A binder to this nematode RH1 domain-containing protein faces a mixed chemical problem. The site is helical, with nonpolar side chains lying among charged and polar ones, so the binder must cover a greasy surface without stranding polar groups away from water. The binder here is an antibody Fv.

Target sequence: MVSTEFACVMADSPSRNVTVVDIYDLAAVIGKDFERLIELFGSENFVSLLPKVISALELLESFAGRNERENQEIDRLKCAVERLEAEKRERKEGVLKFQQVFIC

Starting heavy and light variable domains: VH: QVQLVQSGGEVKKPGASVKVSCKASGYTFTGYIISWVRQAPGQGLEWMGWIIPHSGDTNYEQKFQGRVTMTTDTSTGTAYMELRSLTSDDTAVYYCARGHDGPGSIFSYGILGVWGQGTTVTVSS VL: DIQLTQSPDSLAVSLGERATINCKSSQSLRSLFYPRDGLAWYQQKPGQPPKLLIYWADERASGVPDRFSGSGSGTDFTLTISSLQAEDVAVYYCQQFKSLTWTFGGGTKVDIK

Predicted structure:
Amino acid sequence: MVSTEFACVMADSPSRNVTVVDIYDLAAVIGKDFERLIELFGSENFVSLLPKVISALELLESFAGRNERENQEIDRLKCAVERLEAEKRERKEGVLKFQQVFIC
Amino acid sequence: QVQLVQSGGEVKKPGASVKVSCKASGYTFTGYIISWVRQAPGQGLEWMGWIIPHSGDTNYEQKFQGRVTMTTDTSTGTAYMELRSLTSDDTAVYYCARGHDGPGSIFSYGILGVWGQGTTVTVSS
Amino acid sequence: DIQLTQSPDSLAVSLGERATINCKSSQSLRSLFYPRDGLAWYQQKPGQPPKLLIYWADERASGVPDRFSGSGSGTDFTLTISSLQAEDVAVYYCQQFKSLTWTFGGGTKVDIK
Repeated sequence: MVSTEFACVMADSPSRNVTVVDIYDLAAVIGKDFERLIELFGSENFVSLLPKVISALELLESFAGRNERENQEIDRLKCAVERLEAEKRERKEGVLKFQQVFIC
Repeated sequence: QVQLVQSGGEVKKPGASVKVSCKASGYTFTGYIISWVRQAPGQGLEWMGWIIPHSGDTNYEQKFQGRVTMTTDTSTGTAYMELRSLTSDDTAVYYCARGHDGPGSIFSYGILGVWGQGTTVTVSS
Repeated sequence: DIQLTQSPDSLAVSLGERATINCKSSQSLRSLFYPRDGLAWYQQKPGQPPKLLIYWADERASGVPDRFSGSGSGTDFTLTISSLQAEDVAVYYCQQFKSLTWTFGGGTKVDIK
């Protein structure tokens, strides 16, 4: 059984998973490149491309946000399970102590 | 002068179609997205969609999918919005609008800085 | 879709007093490419098209008087008219442009008390 430290301490950072912050960092890099291209070649050549890129990035943002919320819920549930297992052990110990008192 | 001049008001029967024109002047027509927004009497603003004149690409609000067609004629600098299968719920003032020039405007087409005067479409039986 | 809720639906303010209009978004309006929120404010007078007042939440459009200001971030935004003038009687709309499918708030009617 995995240690209970994991249940009530925050899970590992999602640094190996794509996060909402990662999507905004990617968007900022793409935005800088668009600014340079528009300065060099004018905006007319990129008007149709920008909405498509925005659409793709919005989709990535949505997926990253869902993953983050799911990971937070998993961590919450792990903590809840550990609390309930600890309570179960305390109840069993209480029953054993009660049985010992009655013998005497 | 940047200007959007729309066609005149129209009265239609249910089931008909309407095509509103929006004549642009004073700027490079193909450099900006054109949006269409409507307003029913006494109601708020409702975005219908936008069109990219350069490519003809469109993005329609879900409510209008299948009923609306937006087009442009780049040789005349004119945008068109056609709404089909009209009902009384389509009675509204229809506006065309162009993106704003300003800080950060290249990253958003939804900042509506220039508006047409509006075209009243009345649908009655 | 991103929904915008304006409050109040209407308000009456004495000349020279402050008017405050709120707009709440169903989700964050943080823009992907630009470090600003994708929110604009429009003024509409009877029989006229809307007029852009504020964009990027707090940027005044050219020719808009200094008494108009925008504030807020994320999901909660405010339009403030610091000293209401007679010509400010209008309906005010917020609009999000964070996504490619734009939406407007329901509007706030501002009148002179």

All structures and binding outcomes here are computed predictions, and experiments might show something different. Numbering runs sequentially along each chain. Binder residues are marked heavy or light, and all others belong to the target. Each mutant is made from and compared with the reference, the best design so far.

Problem: Heavy Phe107 lies against target Gly31 and Glu35, light Arg30 contacts Tyr24 and hydrogen bonds to it through its own backbone, and light Lys98 forms a salt bridge with Glu61. Would heavy Phe107His, light Arg30Trp and light Lys98Thr together strengthen binding?

Solution: No, binding is predicted to weaken. The mutant has no reliable modelled placement. Losing a charge pair and making a contact ring more polar are plausible costs, but their effects cannot be separated.

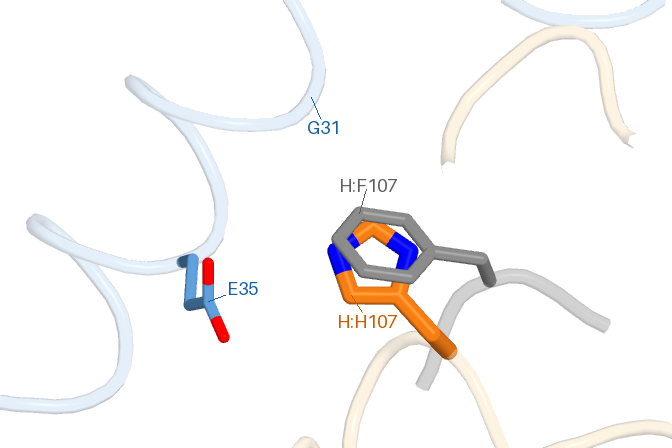
Heavy Phe107His beside target Gly31 and Glu35, with the old side chain gray, the new one orange and target residues blue. Throughout, dashed lines are the polar contacts of just the one model drawn; the text counts only contacts that most of the models share.

Problem: Are heavy Asp57Val, heavy Tyr109Arg and light Ser99Ile favourable together? Heavy Asp57 pairs with Lys52, heavy Tyr109 rests on Leu50 and Pro51 while hydrogen bonding to the Val47 backbone, and light Ser99 grazes Glu58.

Solution: Strongly unfavourable, by prediction. The new contacts are uncertain, though the set removes a salt bridge and puts a charge where a ring covered nonpolar surface, and either could hurt.

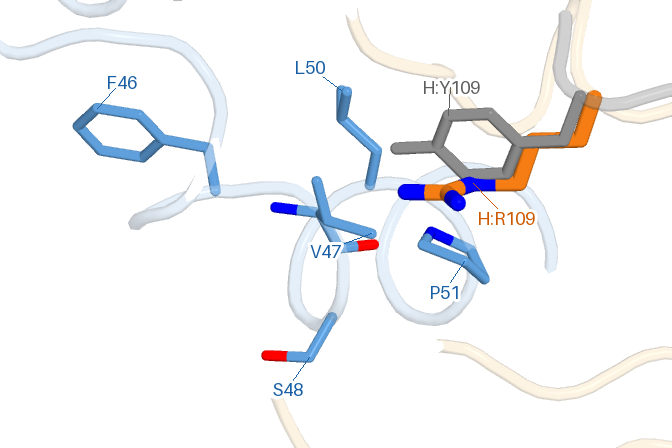
Heavy Tyr109Arg, overlaid on the reference pose, near target Val47, Leu50 and Pro51.

Problem: Heavy Gly31Arg replaces a residue that only brushes Ser43, Glu44 and Val47. The claim is that this mutant binds better than the reference. Agree or disagree?

Solution: Disagree; predicted binding is about equal, and the reference stays. The arginine reaches Glu44 but forms no salt bridge, so the contact may only just repay the cost of restraining a flexible side chain.

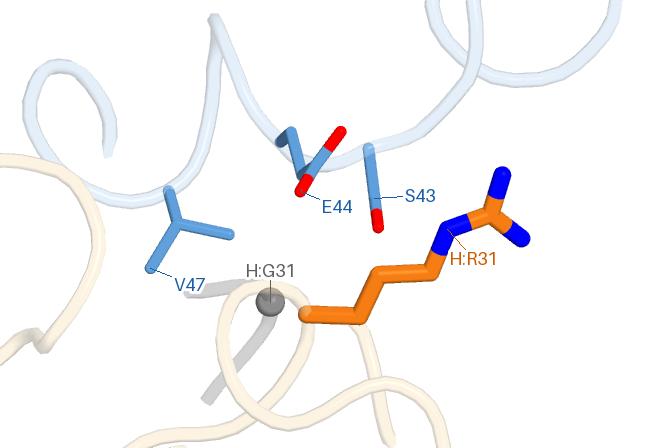
Heavy Gly31Arg with target Ser43, Glu44 and Val47.

Problem: Heavy Ile52, in CDR-H2, sits against Val47, Ser48 and Pro51. If the binder carried heavy Ile52His, would it hold more tightly?

Solution: No, its hold is expected to loosen. No dependable structure emerges, but a flat, polar ring probably suits this largely nonpolar patch less well than a branched hydrocarbon.

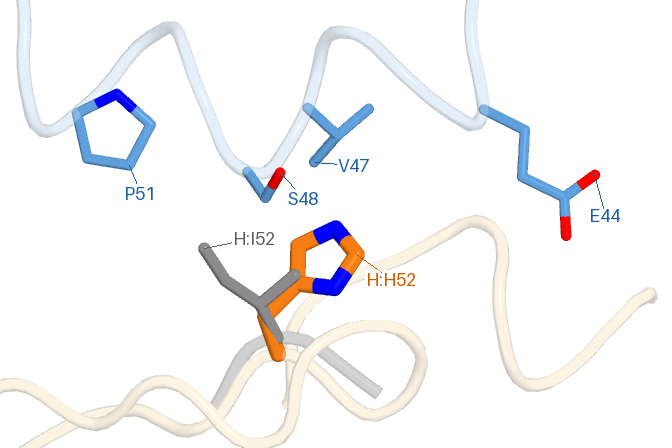
Heavy Ile52His with target Val47, Ser48 and Pro51.

Problem: Light Leu32, in CDR-L1, touches Tyr24, Leu57 and Glu58. Is light Leu32Arg favourable or unfavourable?

Solution: Unfavourable, as modelled, with the geometry unresolved. Although Glu58 offers an opposite charge, the position also covers an aromatic ring and a leucine, where a charged group may be costly to bury.

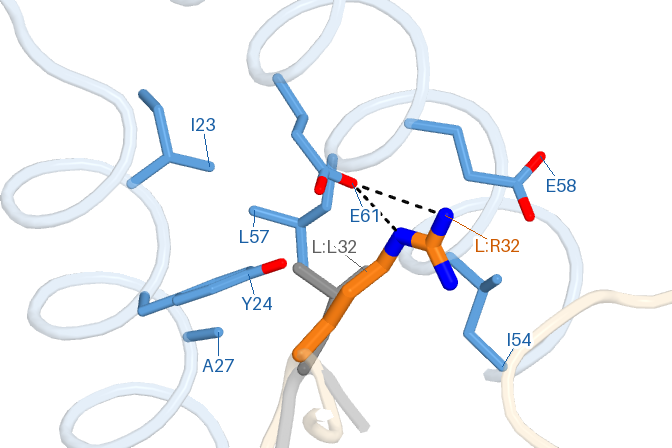
Light Leu32Arg among target Tyr24, Leu57, Glu58 and Glu61.

Problem: Heavy Asp57Phe, light Arg30Val and light Leu100Gln replace, respectively, the partner of Lys52, a contact with Tyr24, and a leucine resting on Pro51, Ile54 and Ser55. Is it fair to claim a better binder?

Solution: No; it is predicted to bind worse. Without a trustworthy pose, the lost salt bridge and the polar amide beside Pro51 and Ile54 remain only possible causes.

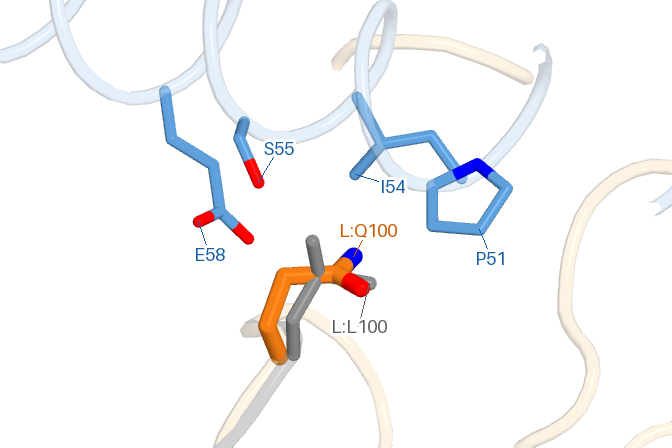
Light Leu100Gln with target Pro51, Ile54, Ser55 and Glu58.

Problem: Heavy Ile33 scarcely reaches Val47 and Pro51, heavy Ile106 contacts Glu35 and Ile38, and light Ser31 skims Tyr24. Would heavy Ile33Phe, heavy Ile106Gln and light Ser31Ala strengthen binding?

Solution: Yes, predicted binding strengthens, and all three enter the reference. Heavy Phe33 settles against Val47 and Pro51, heavy Gln106 keeps only Ile38, and light Ala31 still skims Tyr24. Heavy Tyr109 loses its hydrogen bond to Val47. The larger ring filling a gap is a likely explanation, although no mutant isolates it.

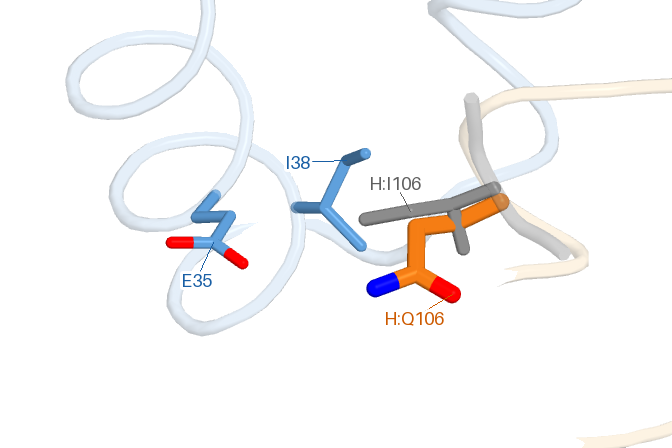
Heavy Ile106Gln with target Glu35 and Ile38.

Problem: Light Phe33 now sits among target Ala27, Ile30, Gly31, Phe34, Leu50, Val53, Ile54 and Leu57. Is light Phe33Leu favourable or unfavourable?

Solution: Favourable, according to the prediction, and it is carried forward. Leucine gives up Phe34 and Leu50 in this model but keeps the other neighbours. Contacts alone do not explain the gain; perhaps the smaller side chain fits this nonpolar hollow with less strain.

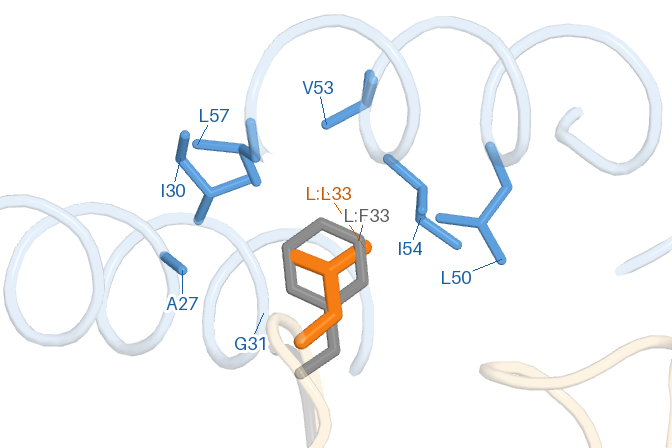
Light Phe33Leu among target Ala27, Ile30, Val53, Ile54 and Leu57.

Problem: Heavy Gln106 touches Ile38, while light Leu32 meets Tyr24, Ala27, Leu57 and Glu58. The claim is that heavy Gln106Ile with light Leu32Tyr beats the reference. Agree or disagree?

Solution: Agree; it is computed to bind better and becomes the reference. The restored heavy Ile106 still touches just Ile38. Light Tyr32 leaves Ala27, adds Ile54 and Glu61, and hydrogen bonds to Glu61. Light Lys98 gains a hydrogen bond to Tyr24 as light Arg30 loses its own, and heavy Ile52 leaves Val47. Tyrosine plausibly suits this boundary between nonpolar and acidic surface, though the two substitutions are not tested apart.

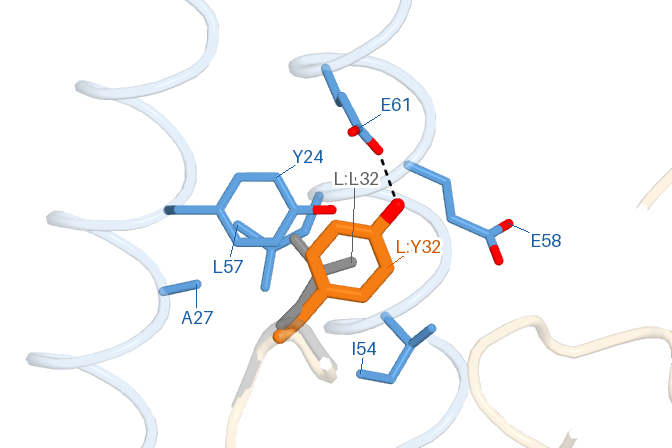
Light Leu32Tyr with target Tyr24, Ile54, Leu57, Glu58 and Glu61.

Problem: Light Lys98, in CDR-L3, now hydrogen bonds to Tyr24. Would light Lys98Leu make binding stronger?

Solution: No, modelled binding becomes much weaker. Leucine cannot make that bond and only grazes Ile54 and Glu58. Elsewhere, heavy Asp57 loses its salt bridge with Lys52, heavy Phe107 leaves Phe34, and light Tyr32 leaves Ile54. This suggests that the lysine helps to seat both chains.

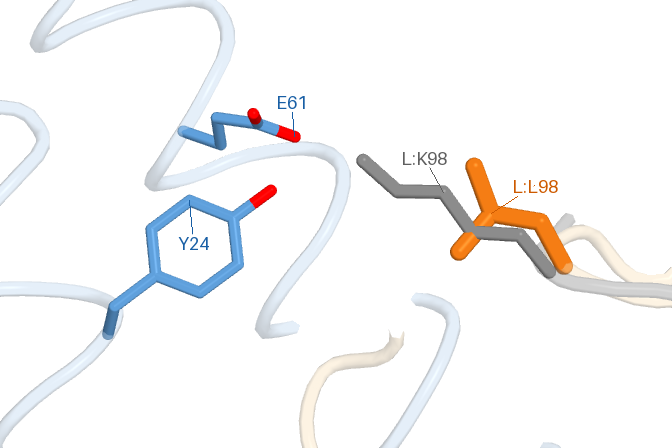
Light Lys98Leu with target Tyr24 and Glu61.

Problem: Heavy Ile52 contacts Ser48 and Pro51, and heavy Tyr109 covers Leu50 and Ile54. Light Leu100 lies on Pro51, Ile54 and Ser55, its backbone hydrogen bonding to Glu58. Are heavy Ile52Trp, heavy Tyr109Phe and light Leu100Arg favourable together?

Solution: They are predicted to be very unfavourable, and no clear binding arrangement is found. Extra bulk near Pro51 or a charge against Ile54 could be responsible; the part played by the missing hydroxyl is unknown.

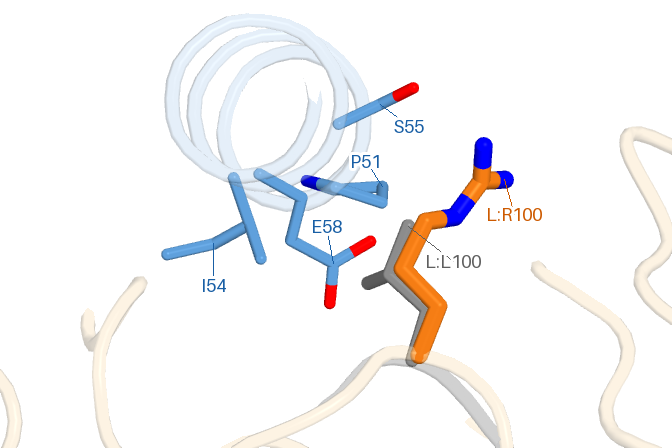
Light Leu100Arg, overlaid on the reference pose, with target Pro51, Ile54, Ser55 and Glu58.

Problem: Heavy Ile106 touches Ile38, whereas light Thr101 and light Trp102 make no lasting target contact. Does the claim hold that heavy Ile106Phe, light Thr101Gln and light Trp102Phe give a better binder?

Solution: It does not; expected binding is about equal, and none is kept. Heavy Phe106 spreads across Phe34, Ile38, Ser43, Phe46, Val47 and Leu50, while both light positions stay off the target. The contacts do not explain why this wider footprint gains nothing.

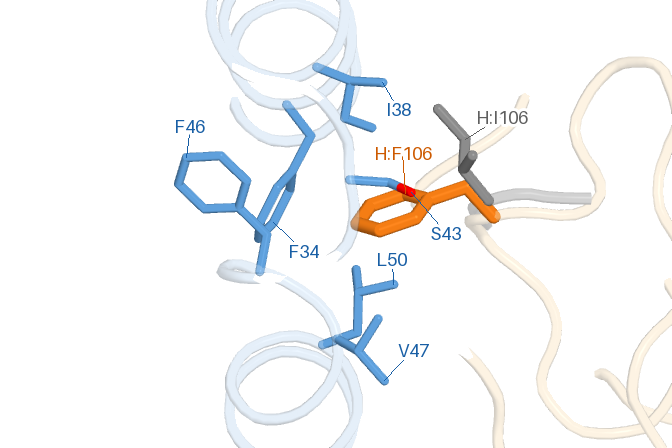
Heavy Ile106Phe with target Phe34, Ile38, Phe46 and Leu50.

Problem: Heavy Tyr109 covers Leu50 and Ile54, light Lys98 bonds to Tyr24, and light Ser99 brushes Glu58. Would heavy Tyr109Arg, light Lys98Arg and light Ser99His tighten binding?

Solution: No, predicted binding falls sharply, and the new contacts cannot be assigned. Both mutants carrying heavy Arg109 fare badly, which hints that this nonpolar patch resists charge, although each has other substitutions.

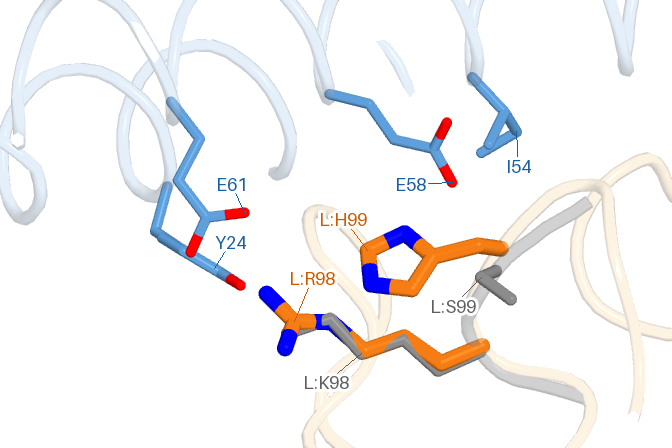
Light Lys98Arg and light Ser99His, overlaid on the reference pose, with target Tyr24, Ile54, Glu58 and Glu61.

Problem: Heavy Ile106Phe and light Trp102Phe change the neighbour of Ile38 and a residue without steady target contact, this time leaving light Thr101 alone. Is the pair favourable or unfavourable?

Solution: Neither; it looks neutral in the model, so the reference stands. Heavy Phe106 makes the same broad contacts, and light Phe102 has no steady ones. Either the added packing is worth little, or losing the tryptophan offsets it.

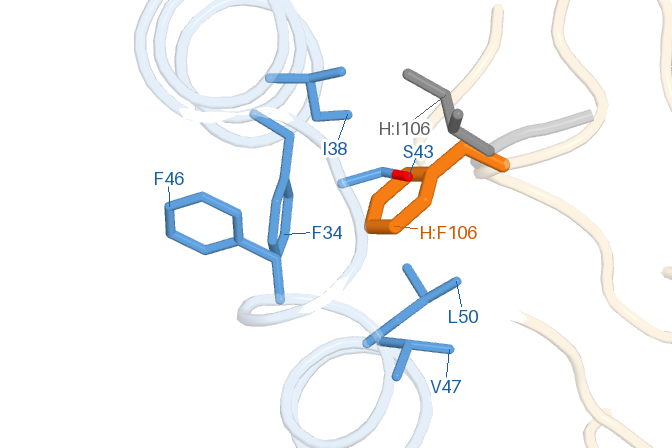
Heavy Ile106Phe with target Phe34, Ile38, Ser43, Phe46, Val47 and Leu50.

Problem: Light Thr101, in CDR-L3, has no persistent target contact. The claim is that light Thr101Gln alone improves on the reference. Agree or disagree?

Solution: Disagree; computed binding is about the same, and the substitution is not kept. Glutamine also finds no steady partner on the target, which probably explains the indifference.

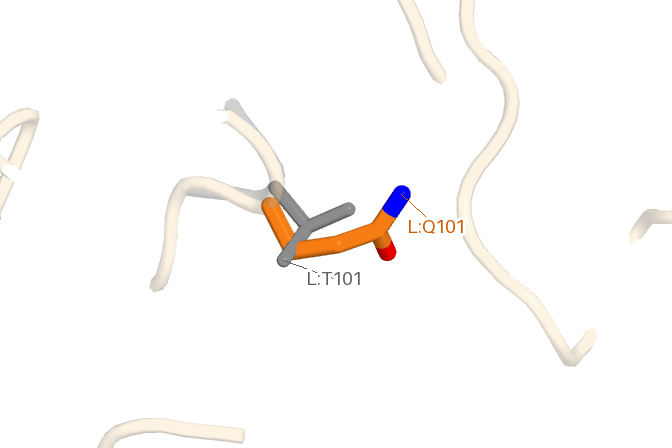
Light Thr101Gln, with no target residue near enough to draw.

Problem: Light Tyr32 lies against Tyr24, Ile54, Leu57 and Glu58 and hydrogen bonds to Glu61, while light Lys98 bonds to Tyr24. Would light Tyr32Gln with light Lys98Leu strengthen binding?

Solution: No, it is predicted to weaken greatly. Light Gln32 hydrogen bonds to Glu61 and the Leu57 backbone but loses Ile54. Light Leu98 has no lasting contact, and heavy Phe107 leaves Phe34. Light Lys98Leu is very damaging alone, so it may account for the result, and the added hydrogen bond does not rescue it.

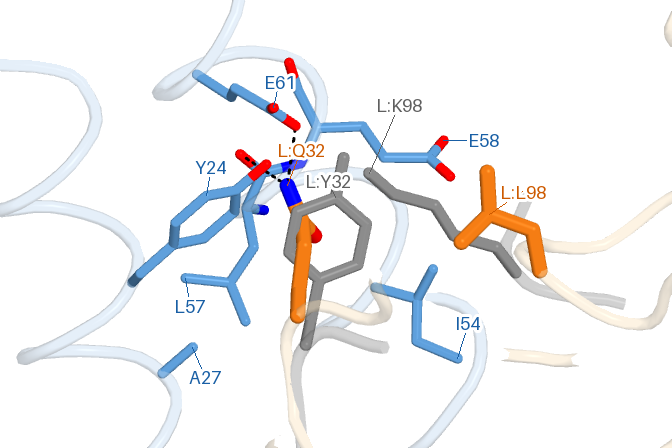
Light Tyr32Gln and light Lys98Leu with target Tyr24, Ile54, Leu57, Glu58 and Glu61.

The best design overall carries heavy Ile33Phe with light Ser31Ala, light Leu32Tyr and light Phe33Leu. It is predicted to bind far better than the starting design, with moderate confidence in the modelled interface.

Final sequences: VH: QVQLVQSGGEVKKPGASVKVSCKASGYTFTGYFISWVRQAPGQGLEWMGWIIPHSGDTNYEQKFQGRVTMTTDTSTGTAYMELRSLTSDDTAVYYCARGHDGPGSIFSYGILGVWGQGTTVTVSS VL: DIQLTQSPDSLAVSLGERATINCKSSQSLRAYLYPRDGLAWYQQKPGQPPKLLIYWADERASGVPDRFSGSGSGTDFTLTISSLQAEDVAVYYCQQFKSLTWTFGGGTKVDIK

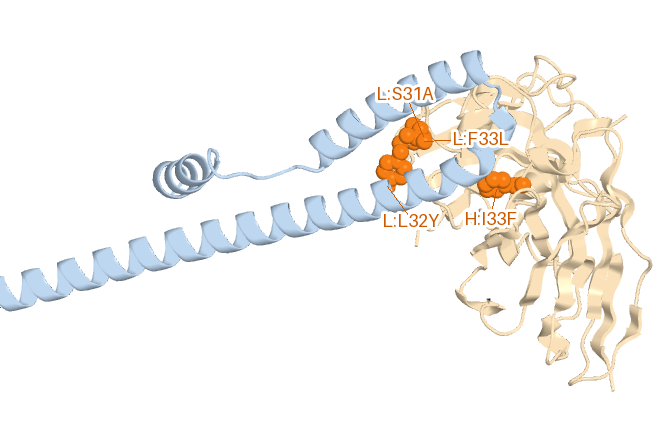
The whole final complex, with the target pale blue, the binder pale orange and side chains that differ from the start as orange spheres.

The predictions favour nonpolar cover for the helices, supported by particular polar contacts. On the light chain, that means leucine at 33 in the hollow around target Ile30, Val53 and Leu57, tyrosine at 32 reaching Glu61, and leucine at 100 over Pro51 and Ile54. Light Lys98, bonding to Tyr24, is the polar residue with the clearest support.

On the heavy chain, they favour phenylalanine at 33 and isoleucine at 52, which join the untested heavy Trp50 around Pro51. Heavy Phe107 near Phe34, heavy Tyr109 over Leu50 and Ile54, and heavy Asp57 opposite Lys52 also look worth keeping, though that evidence comes from combined substitutions.

The predictions argue against arginine or histidine in place of the nonpolar contact residues, and against leucine at light 98. Heavy 31 and 106 and light 101 and 102 tolerate the substitutions tried, but touching more of the target does not in itself improve predicted binding.